Substitutions in a minibinder against a DUF2845 domain-containing protein

The site posed a mixed chemical problem: its strands and adjoining loops carried acidic, hydrophobic and basic side chains close together, all to be accommodated by one small helical partner. The target was a DUF2845 domain-containing protein from an uncultured Desulfobacter sp., and the binder had 72 residues. Structures and effects on binding were all computed, and none was measured.

Target: MRSYVNTYAFRCGDGKRNLASEGQHKYQILKDCGPPVSKEIVGVDESRGVYRIVEEWLYIINERGSKQMYLIKFDDKGIAVKIDWLGKQI

Starting binder: MTEEERREIERILLEGYERFKRRSSIAARMLRERIRLLRNGAFDPMSFEELRRAAERSLKTLEIVADFEANQ

Structure prediction before any mutation:
């Protein structure tokens, strides 16, 4: 398993009991977090190393009165290989 | 995908970049990354039709990102 520097995890689901994190399959994240705000199929070549990014999901999560935006990047096996925090909204 | 088709996709993304670059640093960064990937051949296995639709969908997603950033 490989982690990226600057990857994130976030709480989601009923009562924020679930955790979305690198290494999880997209169907686990869908089950735990519900549907994302946006799904985007993207193509990247295999020359980018061990995996290629083929899909990105955008989540907006309410945390303690503010909204947080996360972008999850999935490889061609459906594994979350990076989660970026894009910022918060007051 | 032909070189002419690649340049058309590039045009779409660059126009999007101009739309977003003063509105959203996040959306601008995402577009710069997509443009770099396109120029390096990362999307060459995709058909022109698939990539054009993906680019248009991406711009709609970036409106959501830009609106989010404007309310920070």
């Amino acid at each position: 398993m490989r982690s990226y520097v600057n990857t994130y995890a976030f709480r989601c689901g009923d009562g924020k009991r679930n955790l979305a994190s690198e290494g999880q399959h997209k169907y686990q994240i869908l089950k735990d977090c519900g549907p994302p705000v946006s799904k985007e199929i993207v193509g990247v070549d295999e020359s980018r190393g061990v995996y290629r990014i083929v899909e990105e999901w955008l989540y907006i999560i309410n945390e303690r009165g503010s909204k947080q935006m996360y972008l999850i990047k999935f490889d061609d096996k459906g594994i979350a290989v990076k989660i970026d925090w894009l910022g918060k909204q007051i | 995908m032909t070189e002419e088709e690649r340049r058309e996709i590039e045009r779409i993304l660059l126009e999007g970049y101009e739309r977003f670059k003063r509105r959203s640093s996040i959306a601008a960064r995402m577009l710069r990354e997509r443009i770099r990937l396109l120029r390096n051949g990362a999307f060459d296995p995709m058909s022109f039709e698939e990539l054009r639709r993906a680019a248009e969908r991406s711009l709609k997603t970036l409106e959501i990102v830009a609106d989010f950033e404007a309310n920070q």

Each mutant was built on, and compared with, the best design so far, called the working design. All substitutions were in the binder.

The first mutant was D67E, in helix 3, where the aspartate only grazed target Q89. Following D67E, the target was predicted to be bound about as well as before, and the starting design was kept. The glutamate also just brushed Q89, with the same charge.

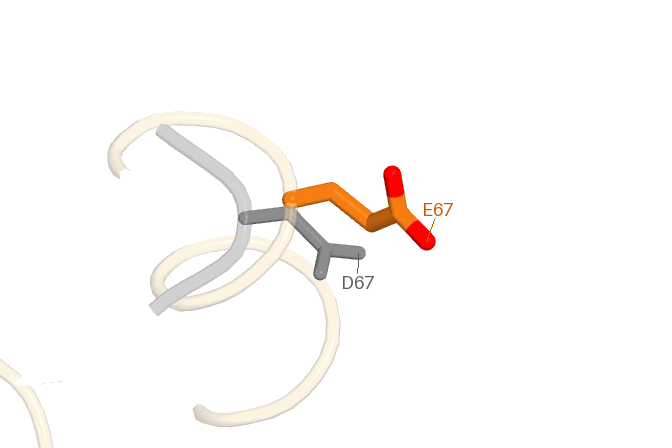
D67E, with the old side chain gray and the new one orange; target residues, blue in these close-ups, are too distant to appear. Here and below, any dashes link polar atoms that lie close in one sampled model; the text counts only contacts that most of the models share.

G41K replaced a loop glycine that had no lasting contact with the target. In the model it rendered the binder no more or less sticky, and it was not retained. The lysine found no regular partner either.

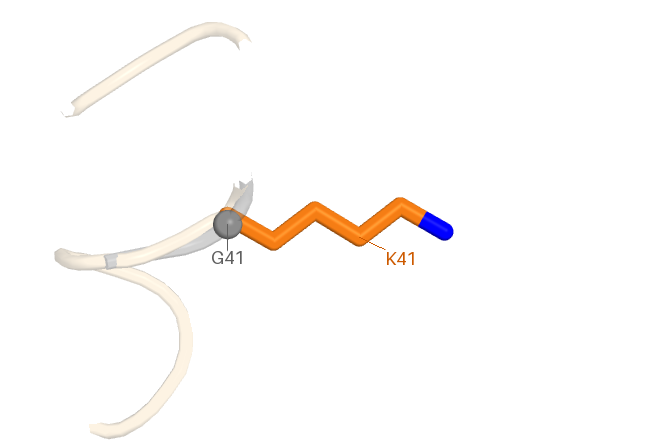
G41K, with the old binder laid onto the new pose and no target residue near enough to draw.

F68M/N71T changed the end of helix 3. Binder F68 had rested against target K67, Q68, M69, G87, K88 and Q89, and binder N71 against Q89. The mutant was a weaker predicted hit and was dropped. It could not be placed reliably on the target, and the loss could not be assigned to either substitution.

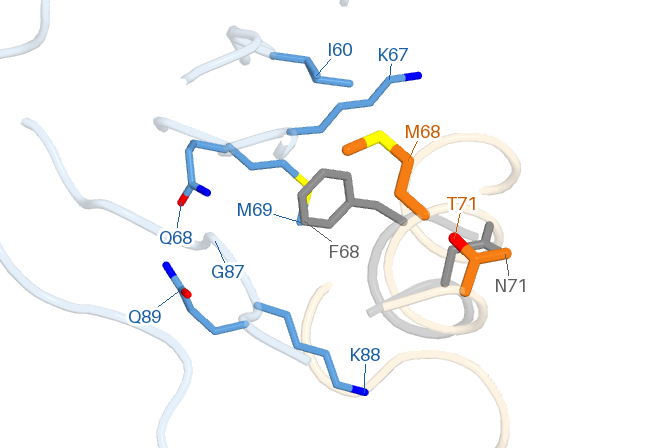
F68M/N71T, with target I60, K67 to M69 and G87 to Q89.

S58H replaced a helix 3 serine that hydrogen-bonded to target E40. Predicted binding was far better, and this mutant became the working design. The histidine packed against E40 and made both side-chain and backbone hydrogen bonds with it. Binder T61 gained a hydrogen bond to E40, binder F68 gained a backbone one to target Q89, and binder M46 took over from F43 against target G43. The ring probably covered E40 more fully than serine could while remaining a hydrogen-bond donor.

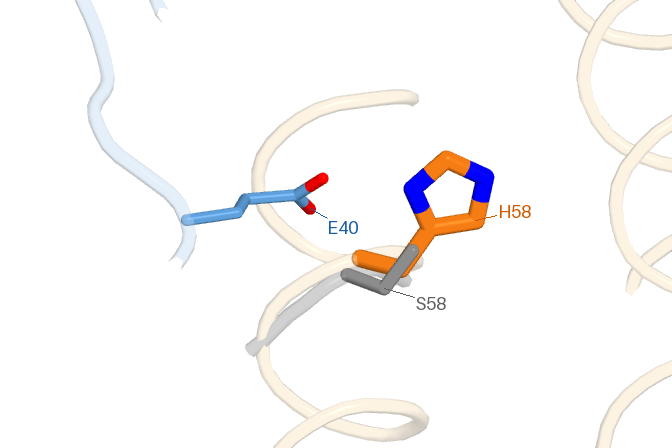
S58H beside target E40.

F68M was then tried alone. The phenylalanine now touched target I60 as well as its earlier partners. Following F68M, the target was expected to be bound worse, so the working design stood. Methionine kept I60, K67 and M69 but lost Q68 and G87 to Q89, and binder H58 lost its backbone bond to target E40. Despite new contacts elsewhere, methionine seemed to give up the ring's reach without adding a polar interaction of its own.

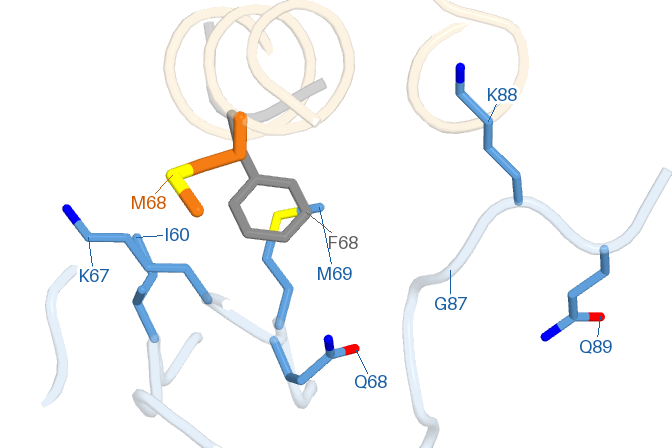
F68M, with target I60, K67 to M69 and G87 to Q89.

D67P/N71L altered two helix 3 residues that lay at the fringe of target Q89. The pair rendered the binder less sticky in the prediction and was discarded. Neither new residue held a contact, and binder F68 lost its backbone bond to Q89. Proline lacks the amide hydrogen that a helix needs and may have disturbed this end, although the leucine could also have contributed.

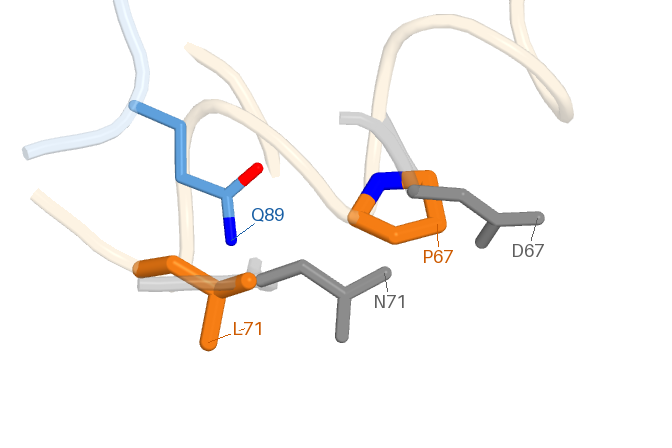
D67P/N71L near target Q89.

V65F replaced a helix 3 valine that sat against target M69. The mutant was a far weaker predicted hit and was set aside. No dependable pose emerged; a plausible inference was that the ring was too bulky for the space that valine filled.

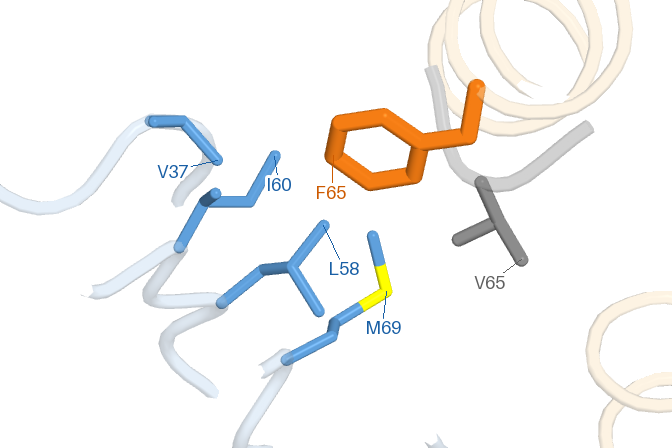
V65F laid onto the earlier design's pose, with target V37, L58, I60 and M69.

R34F/F68Q changed both the helix 2 arginine, which formed salt bridges with target E40 and E56, and the phenylalanine lying across target M69 and its surroundings. Computed binding was far worse, and the pair was not kept. The binder's placement became uncertain. Removing the positive partner of the glutamates was a likely cost, but it could not be separated from the change at 68.

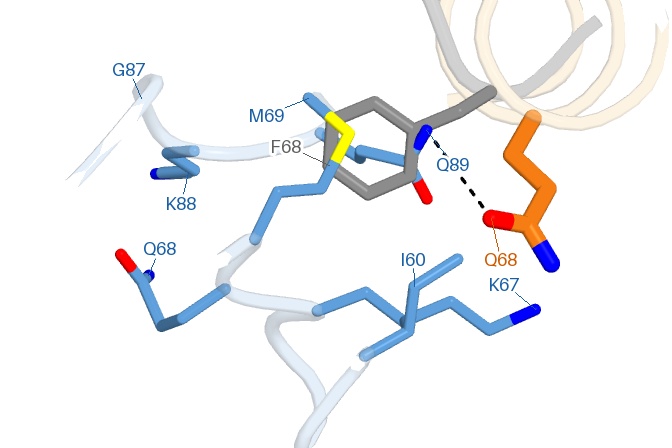
F68Q, with target I60, K67 to M69 and G87 to Q89.

A42V/T61R replaced a loop alanine that skimmed target G43, V44 and D45, and a helix 3 threonine that hydrogen-bonded to target S38 and E40. Following these substitutions, the target was predicted to be bound worse, and both were dropped. The valine only grazed V44. The arginine kept a bond to S38 and formed salt bridges with target E40 and E56, so the contacts offered no obvious explanation.

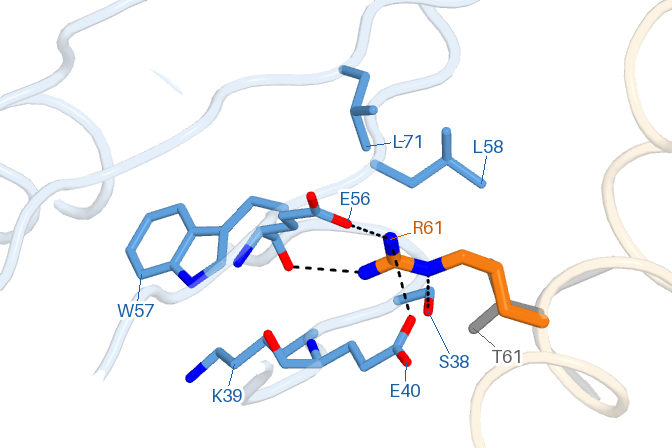
T61R from A42V/T61R, with target S38 to E40, E56 to L58 and L71.

T61R alone replaced that same threonine beside target S38 and E40. It rendered the binder less sticky in the model and was not adopted, showing that the arginine sufficed for a predicted loss. It again bridged to target E40 and E56, while binder H58 lost its backbone bond to E40. A long cation probably crowded glutamates already served by binder R34, where the compact threonine had fitted.

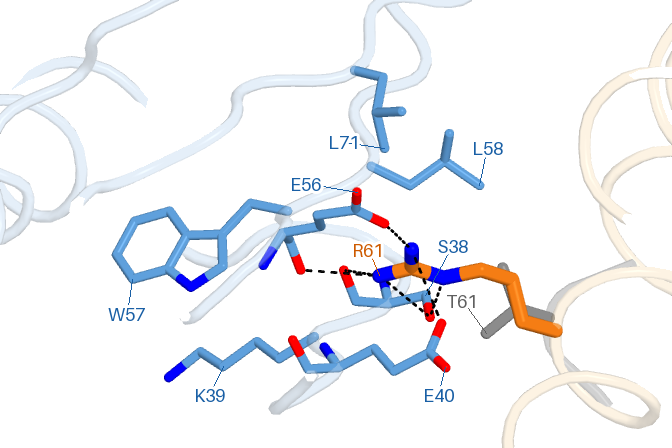
T61R alone, with target S38 to E40, E56 to L58 and L71.

E50A/F68N replaced a helix 3 glutamate with no regular target contact, together with the broadly packed phenylalanine. The mutant was a stronger predicted hit and became the working design. Binder A50 stayed out of contact, while N68 packed against target I60 and M69 and hydrogen-bonded to the backbone of target K67. The pose shifted, bringing binder V65 against target L58 and binder I26 against target M69 and G87. A small amide may have let the helices settle differently, but removing the charge at 50 could also have helped.

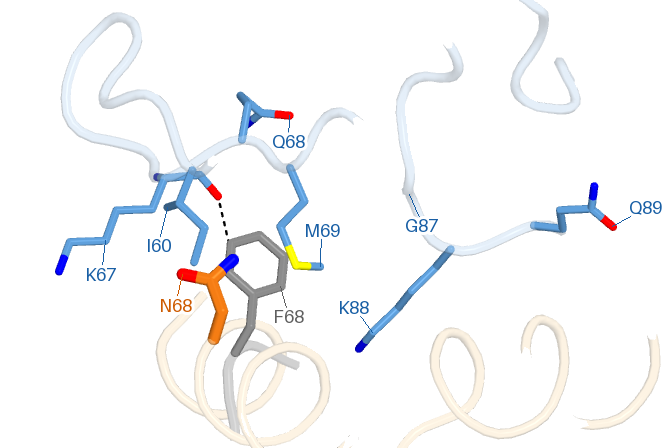
F68N, with target I60, K67 to M69 and G87 to Q89.

H58R replaced the histidine that packed against and hydrogen-bonded to target E40. Predicted binding was worse, and histidine stayed. The arginine formed salt bridges with target E40 and E56, but binder R34 lost its bridge to E56 and its contact with target V42, and binder T61 lost its bond to E40. As at 61, an added arginine appeared to compete with the existing network.

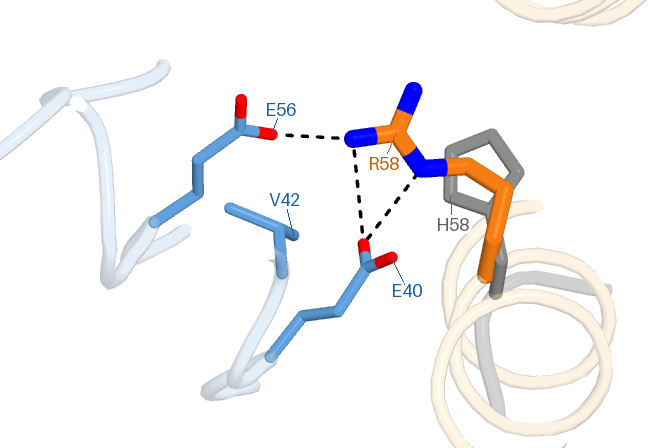
H58R, with target E40, V42 and E56.

N68D replaced the asparagine that touched target I60 and M69 and bonded to the backbone of target K67. Following N68D, the target was expected to be bound far worse, so asparagine was retained. The complex could not be modelled with confidence. Aspartate is nearly the same shape, which suggested that the cost lay in losing the amide donor or in placing a charge against hydrophobic side chains.

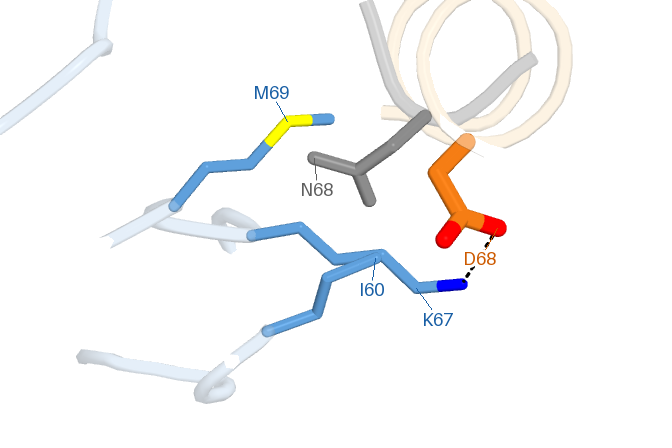
N68D, with target I60, K67 and M69.

R34W/A54I replaced the arginine that bridged target E40 and E56 and lay against target V42, plus a helix 3 alanine at the edge of target E40 and I41. The pair rendered the binder far less sticky in the prediction and was abandoned. No trustworthy pose was found. Lost charge pairing would fit both this mutant and R34F/F68Q, though added bulk at 54 might also have mattered.

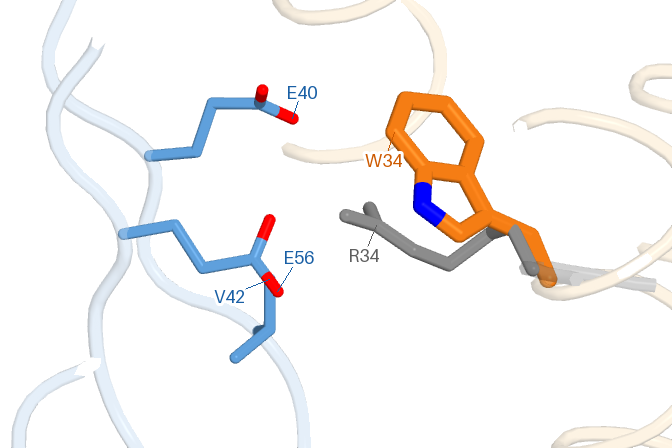
R34W laid onto the earlier design's pose, with target E40, V42 and E56.

V65I/E69F changed the helix 3 valine against target L58 and M69, and the glutamate that formed a salt bridge with target K88. The mutant was a far weaker predicted hit and was not carried forward. Isoleucine kept the valine's partners, and phenylalanine spread over target K67, M69, K88 and Q89 without the salt bridge. The pose shifted, and binder N68 lost target M69 and its bond to the K67 backbone, though it bonded elsewhere on K67. Extra bulk at either position, or the lost charge pair, may have unseated the helix.

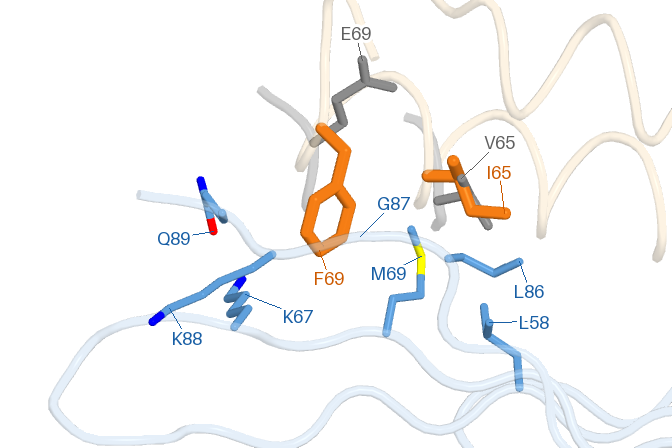
V65I/E69F, with target L58, K67, M69 and L86 to Q89.

D67E was tried again, now that the aspartate had no lasting target contact. Predicted binding was better, and the mutant became the working design. The glutamate made no steady contact either, and binder I26 lost touch with target M69, so the contacts did not explain the gain. Glutamate suits helices better than aspartate, which perhaps mattered in this background though not in the starting one.

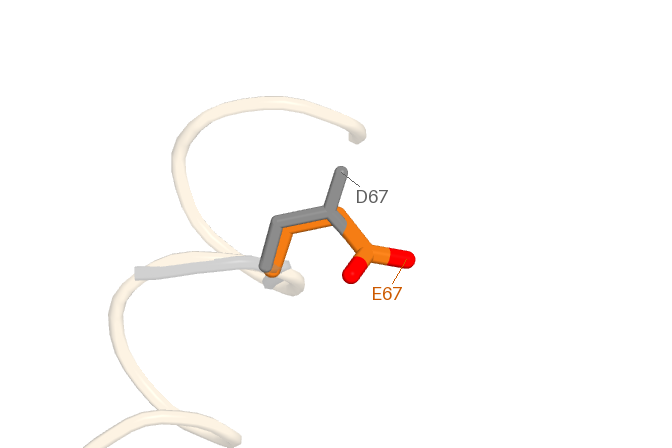
D67E in the later background, with no target residue close enough to draw.

The best design overall carried E50A/S58H/D67E/F68N. It was predicted to bind far better than the starting design, with a confidently modelled interface.

Final binder: MTEEERREIERILLEGYERFKRRSSIAARMLRERIRLLRNGAFDPMSFEALRRAAERHLKTLEIVAENEANQ

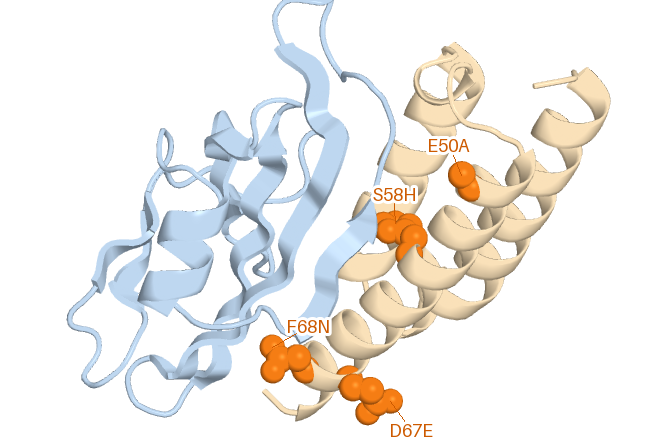
The final complex, with the target pale blue, the binder pale orange and the side chains that differ from the start as orange spheres.

Around target S38, E40 and E56, the predictions favored an uncrowded polar network: arginine at binder 34, histidine at 58 and a compact hydroxyl side chain at 61. Histidine gave the largest predicted gain. Extra arginines at 58 or 61 were disfavored despite their salt bridges, as were aromatics at 34, though these were tested only in pairs.

Against target L58, I60 and M69, the predictions favored a small hydrophobic residue at binder 65 and a neutral amide at 68 able to bond to the target K67 backbone, with asparagine's gain seen only alongside E50A. Binder I26 and M30 covered target L86, and binder E69 paired with target K88. Glutamate at binder 67 helped only in the later background. Phenylalanine at binder 65 and aspartate or methionine at 68 were predicted liabilities, as were the pairs that put proline at 67 or enlarged 65 and 69 together.